Scientist: The target is the lysozyme inhibitor LprI-like N-terminal domain-containing protein from Vibrio ezurae, possibly just one domain of it.

Target sequence: MGMNDCYAKEYQSWDSELNRAYNALGGSNNEGLKIAQRDWIRFRDSQLNYLKAEFDNRQGTKWILEYDVLRNRLIKEQVERLQIIYHTDN

Starting minibinder: MLKELRKEAEEILKNFDSFSLDELYELMKKLMDLSEDNGFMRYEGSSEVMELYDEAEKNPTKENIKKFFEALYKWLKNVEKILEKLNQ

Modelled complex:
């Protein structure tokens, strides 16, 4: 299993946790959360598009791994934000 | 649920002219909510589909709603491919 496979599996794990946290807070029945999550998705895509453009102008595999690390950081941070809200309300 | 949502989007598109505007608007909201609840909109690049959803919600014409369903259908197929690669 290569390094990219490890980052992809990490992302999948964070994505599963994000889905659990989102639904634990009411999912699509929570209008404010639904709007906030849509805003986060737009933010994530803007950040990743910028990072991709920044790194595509460079050589070597170091930048590819840094992209994967930053992608995982973005989703991890959102999971943690929702988990804080969940624990505060419970 | 992924295949079920993709097939539902496909069926709505095949029968698009048989639905009223009100029906299409409610179906659009239903499928978007289900896609979000099941985590399908959190994959990279989903914001393009969300832009079409936002336009259709703001200006609900049959044309705008159809563009959303076309984008959603293509997007759900993309998610199927992503999940197939992760399972290999």
């Amino acid at each position: 299993m290569g390094m990219n496979d490890c980052y992809a599996k990490e992302y999948q794990s964070w994505d599963s946790e994000l889905n659990r946290a989102y639904n634990a807070l009411g999912g699509s029945n929570n209008e404010g959360l639904k709007i906030a999550q849509r805003d986060w998705i737009r933010f994530r895509d803007s950040q990743l598009n910028y990072l991709k453009a920044e790194f595509d102008n460079r050589q070597g595999t170091k930048w590819i791994l840094e992209y994967d690390v930053l992608r995982n950081r973005l989703i991890k941070e959102q999971v943690e934000r929702l988990q804080i809200i969940y624990h505060t309300d419970n | 649920m992924l295949k079920e949502l993709r097939k539902e989007a496909e069926e709505i598109l095949k029968n698009f002219d048989s639905f009223s505007l009100d029906e299409l608007y409610e179906l659009m909201k239903k499928l978007m909510d289900l896609s979000e609840d099941n985590g399908f909109m959190r994959y990279e690049g989903s914001s393009e589909v969300m832009e079409l959803y936002d336009e259709a919600e703001k200006n609900p014409t049959k044309e705008n709603i159809k563009k959303f369903f076309e984008a959603l259908y293509k997007w759900l197929k993309n998610v199927e491919k992503i999940l197939e690669k992760l399972n290999q």

Colleague: All the structures and effects on binding here are computed by a prediction model, and none is measured in a laboratory.

Scientist: The first trial pairs D33->H with D37->H in the binder's second helix. What happens?

Colleague: The variant is less likely to bind, by the model. In the parent, D33 forms salt bridges with target K34 and R38, while D37 hydrogen-bonds to target N23 and S28. With the histidines, no reliable pose emerges. Losing negative charge beside a basic patch may matter, but either substitution could be responsible.

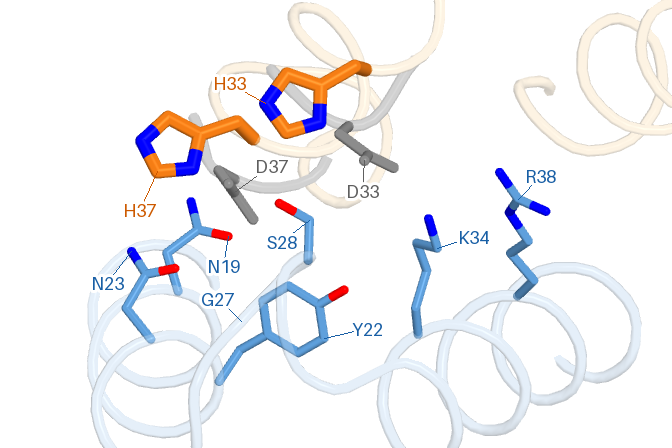
D33->H and D37->H near target N23, S28, K34 and R38, with old side chains gray, new ones orange and target residues blue. Throughout, dashed lines are the polar contacts of just the one model drawn; the description keeps to bonds found in a majority of the models.

Scientist: What about E44->P, in the loop after that helix?

Colleague: That is expected to reduce affinity. Binder E44 rests against target L48, hydrogen-bonds to Y67 and pairs with R71. The proline variant cannot be placed with confidence, so it is unclear whether the lost polar contacts or a stiffer backbone matters in this version of the loop.

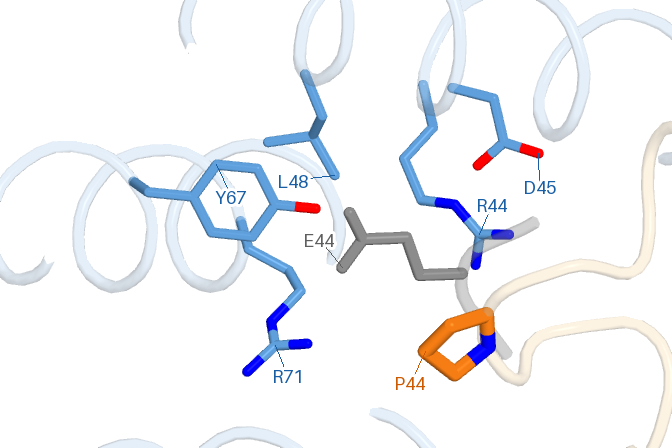
E44->P beside target L48, Y67 and R71.

Scientist: And E48->K, in the binder's third helix?

Colleague: Predicted affinity is essentially unchanged, so the parent stays. Neither side chain keeps in touch with the target, which probably explains why reversing the charge is tolerated.

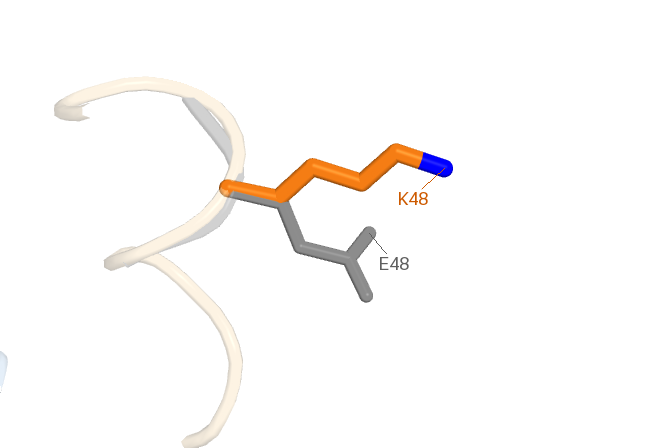
E48->K, with no target residue near enough to draw.

Scientist: Further along that helix, how do Y53->R and D54->N fare together?

Colleague: They are expected to reduce affinity sharply. Binder Y53 only grazes target R38, and D54 forms a salt bridge with target R42. The variant has no dependable pose. An added positive charge near those arginines could be repelled, though this trial cannot separate the substitutions.

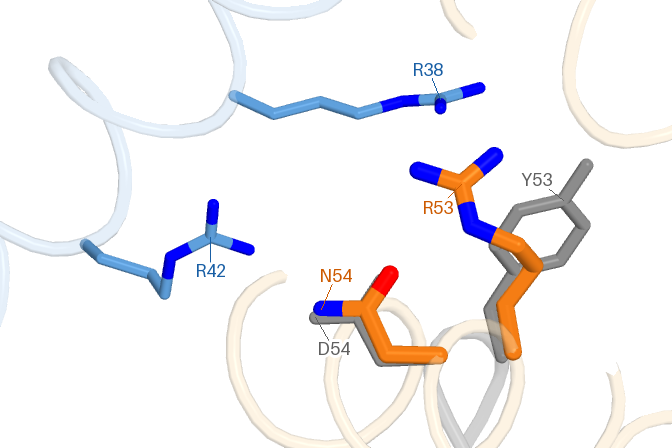
Y53->R and D54->N near target R38 and R42, with the variant overlaid on the parent's pose.

Scientist: Back in the loop, what does E44->Y do?

Colleague: By the model, the design is about as likely to bind, and the parent is retained. Tyrosine gives up the bonds to target Y67 and R71, but lies against D45, L48 and N49 and hydrogen-bonds to N49. These contacts seem to compensate, so an acid is not essential here.

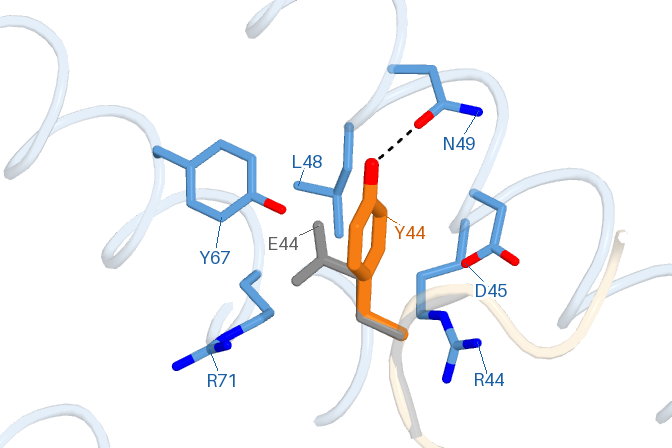
E44->Y among target D45, L48, N49, Y67 and R71.

Scientist: What about D54->G alone?

Colleague: Little change in affinity is expected, and it is not kept. The salt bridge to target R42 disappears, and binder S47 and M50 stop packing against that arginine, while binder Y53 settles against target R38. The bridge looks dispensable, which casts suspicion on Y53->R in the earlier pair without proving it responsible.

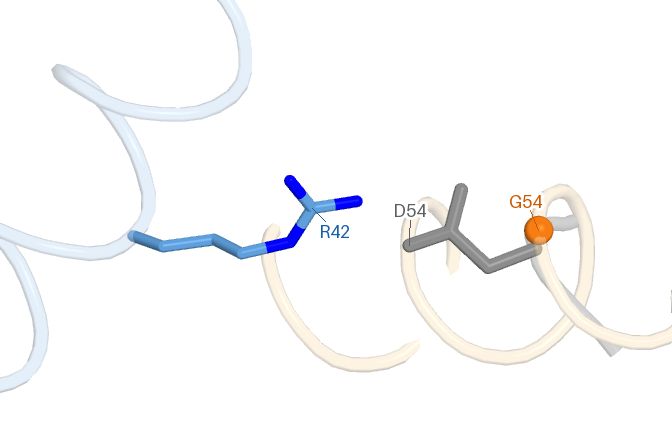
D54->G beside target R42.

Scientist: How does the loop take Y43->F?

Colleague: It leaves predicted affinity about level, so the parent stands. Both residues hydrogen-bond to target R44 through their backbone, which needs no hydroxyl on the ring. Binder E44 gains a salt bridge with target K52 and binder S47 loses its packing against target R42, with no evident net effect.

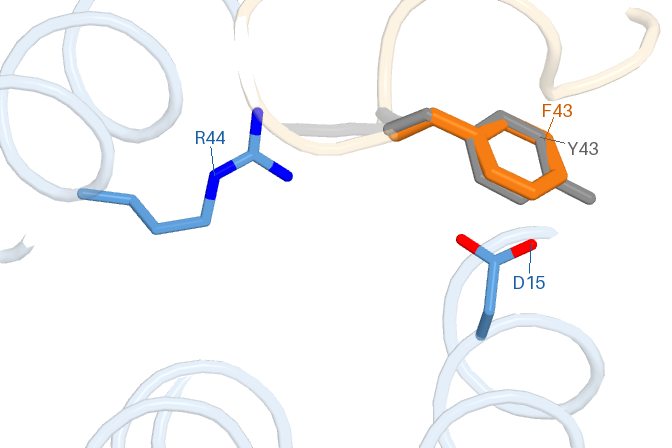
Y43->F near target D15 and R44.

Scientist: The next trial combines D37->S and Y53->Q. What comes of it?

Colleague: This pair is less likely to bind, by the model, and its pose is uncertain. Serine may be too short to reproduce the hydrogen bonding of binder D37 with target S28. However, binder Y53, at the edge of target R38, changes too, so the cause stays open.

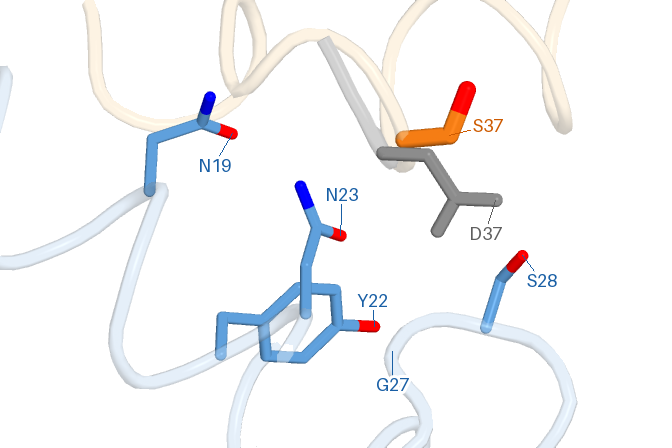
D37->S near target N23, G27 and S28.

Scientist: What if the substitution is Y43->R?

Colleague: Affinity is expected to stay much the same, and the parent remains. Arginine preserves the backbone bond to target R44 and adds a hydrogen bond to target Q12, but brings its positive charge close to target R71. The gain and the repulsion may cancel.

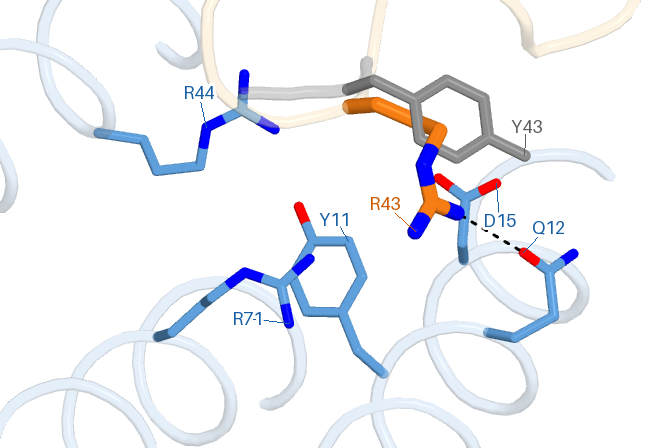
Y43->R among target Q12, R44 and R71.

Scientist: And L83->R, in the binder's fourth helix?

Colleague: This one is expected to enhance affinity, and it becomes the parent. Neither leucine nor arginine contacts the target consistently in this comparison. Elsewhere, binder R42 gains packing against target I41, while binder S47 loses its steady contacts with target R42 and D45. These shifts do not clearly explain the gain.

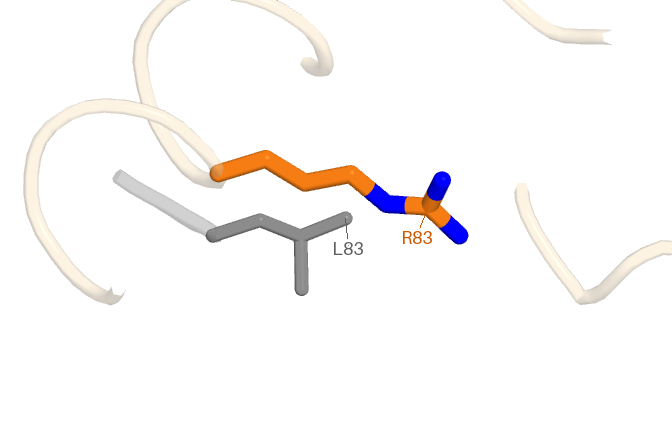
L83->R, with no target residue close enough to show.

Scientist: On that parent, what do D37->L and R42->M do?

Colleague: The model finds the design far less likely to bind and gives it no trustworthy pose. Binder D37 bonds to target N23 and S28. Binder R42 pairs with target D15, hydrogen-bonds to N19 and lies against L18 and I41. Hydrophobic side chains cannot supply the polar side-chain bonds at either site, a plausible cause, though each one's share is unknown.

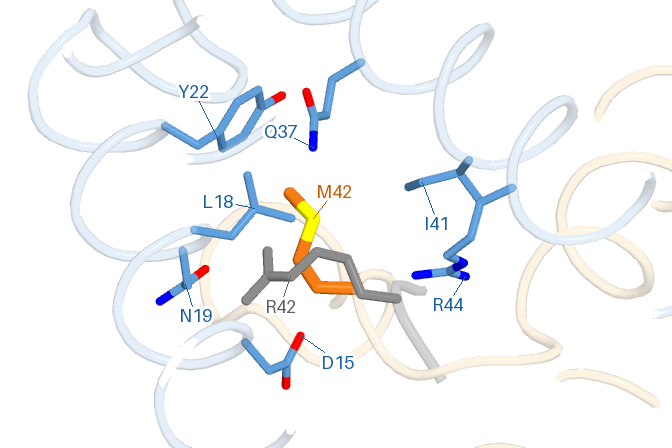
R42->M among target D15, L18, N19 and I41.

Scientist: How about E44->I?

Colleague: Reduced affinity is the expectation. Isoleucine packs against target Y11, R44, L48 and R71, but loses the hydrogen bond to Y67 and the salt bridge to R71. Contacts gained elsewhere, including binder D33 with target R38, do not rescue it. Since tyrosine is tolerated without the charge, isoleucine's branched shape may be part of the problem.

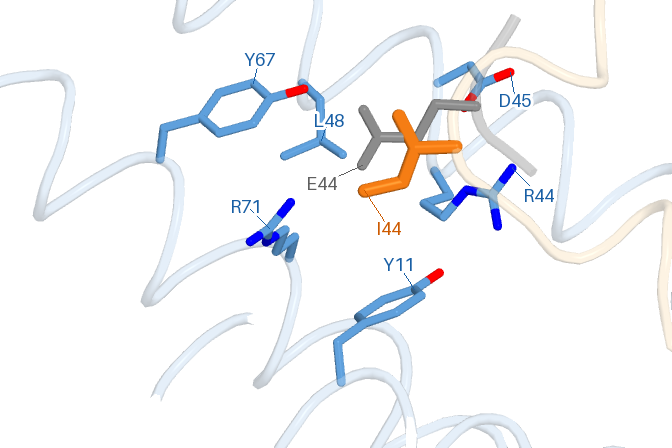
E44->I among target Y11, R44, L48, Y67 and R71.

Scientist: What does S47->A do, near the start of the third helix?

Colleague: It makes the design more likely to bind, by the model, and is carried forward. Serine only brushes target R42 and D45, and alanine shows no persistent contact here, so the contacts offer no explanation. Alanine favors helices and might steady this part of the binder.

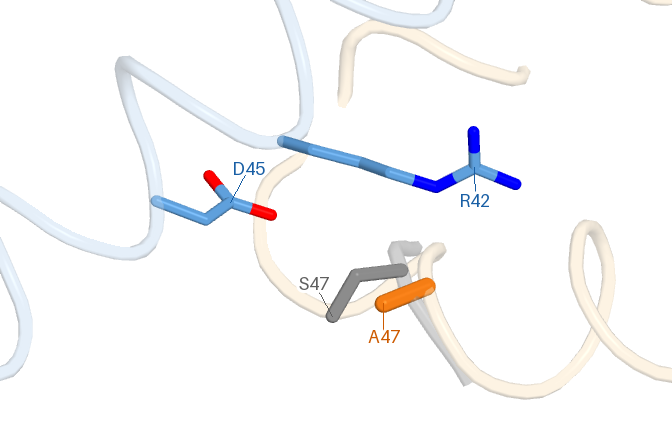
S47->A near target R42 and D45.

Scientist: And D37->T by itself?

Colleague: That is expected to reduce affinity greatly. In the parent, binder D37 hydrogen-bonds through its backbone to target N19 and N23, and also bonds to both the backbone and side chain of target S28. With threonine, the model finds no convincing pose. This isolates position 37, and suggests that aspartate's carboxylate suits the target's loop in a way a neutral, branched side chain does not.

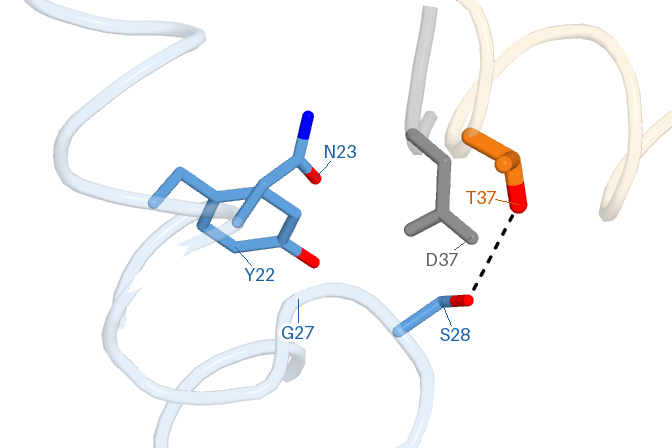
D37->T beside target Y22, N23, G27 and S28.

Scientist: What happens with R42->N and Y43->Q in the binder's loop?

Colleague: Together they are expected to enhance affinity, giving a new parent. Asparagine trades arginine's salt bridge with target D15 for a hydrogen bond and loses the contacts with N19 and I41. It still touches target L18, and its backbone bonds to Y11 as well as R44. Binder Q43 makes a backbone bond to target R44, which the parent's tyrosine hardly reaches, and so does binder M41.

Binder D33 and E36 also gain contacts with target R38 and Y22, respectively, while binder E44 loses target Y67 and binder Y53 loses R38. Smaller polar residues may let the loop's backbone seat better, but neither substitution can be credited alone.

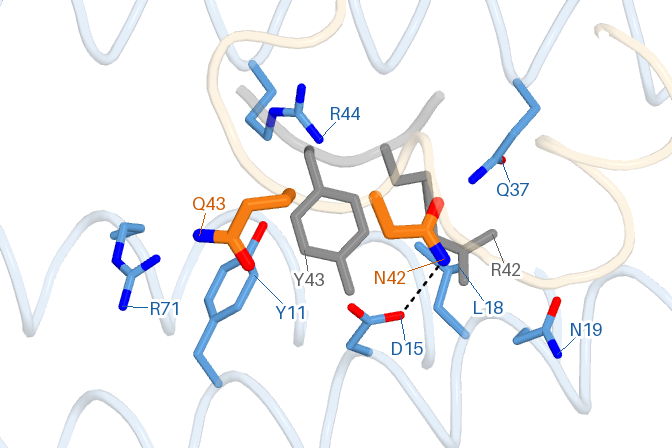
R42->N and Y43->Q among target Y11, D15, L18 and R44.

Scientist: How does this parent respond to E44->P with N87->S?

Colleague: By the model, it is no more or less likely to bind, and neither substitution is kept. Proline loses the salt bridge to target R71 but packs against Y11, L48 and R71, while binder Q43 gains contacts with target Y11 and D15. Binder position 87, near the chain's end, has no lasting contact either way. The altered loop may accommodate proline better than the original does, though other positions differ too.

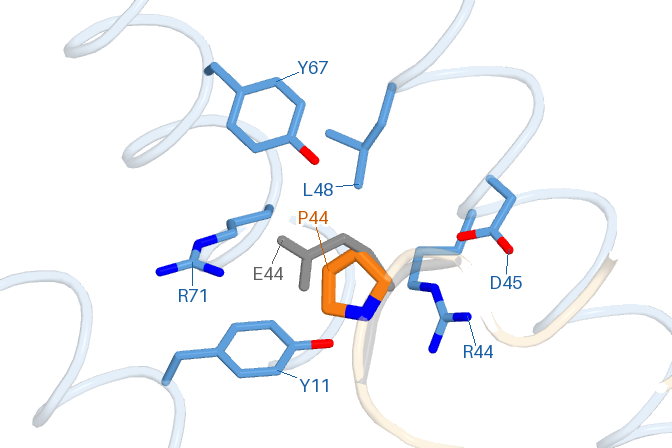
E44->P near target Y11, L48 and R71.

Scientist: And E51->N, in the third helix?

Colleague: Predicted affinity hardly moves, so the parent stays. Glutamate has no stable target contact, and asparagine just skims target R42. Binder E36 loses its packing against target Y22 at no apparent cost.

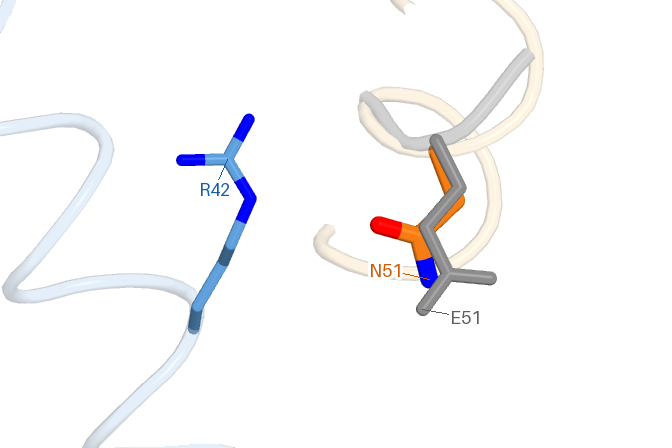
E51->N beside target R42.

Scientist: Which design comes out best overall?

Colleague: The one carrying L83->R, S47->A, R42->N and Y43->Q. By the model, it is far more likely to bind than the starting design, and its interface is predicted with confidence.

Final sequence: MLKELRKEAEEILKNFDSFSLDELYELMKKLMDLSEDNGFMNQEGSAEVMELYDEAEKNPTKENIKKFFEALYKWLKNVEKIREKLNQ

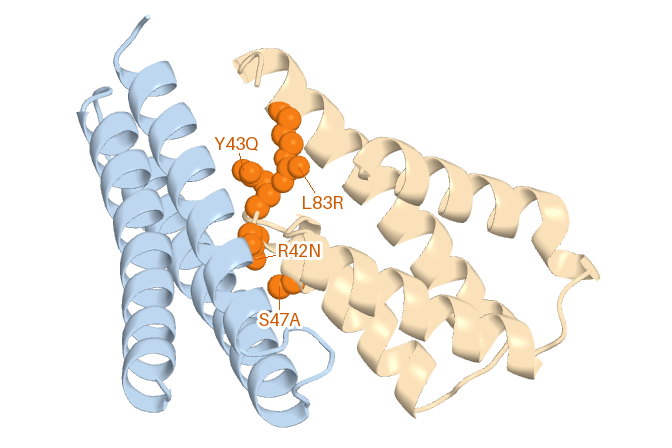
The whole final complex, with the target pale blue, the binder pale orange and side chains that differ from the start as orange spheres.

Scientist: So what does this target want from a binder?

Colleague: The predictions favor an acidic second helix, with binder D33 and E36 facing the basic patch of target K34 and R38, and especially D37 bonding to target S28. They also favor a loop whose backbone hydrogen-bonds to target Y11, N19, R44 and D45. There, the neutral polar pair of binder N42 and Q43 does best, followed by glutamate at 44 or, in the original loop, tyrosine.

In the final model, binder A47 sits against target D45, and binder R83 forms a salt bridge with target D15, contacts not seen steadily when those substitutions first appear. Binder M50 supplies hydrophobic packing against target R38, I41 and R42, and binder L86 against target A8 and Q12, though neither is varied. Binder positions 48, 51 and 54 tolerate the substitutions tried.

Above all, the predictions argue against replacing binder D37, since every variant lacking it fares worse. They also disfavor isoleucine at 44, proline there in the original loop and, less certainly because it never changes alone, replacing binder Y53.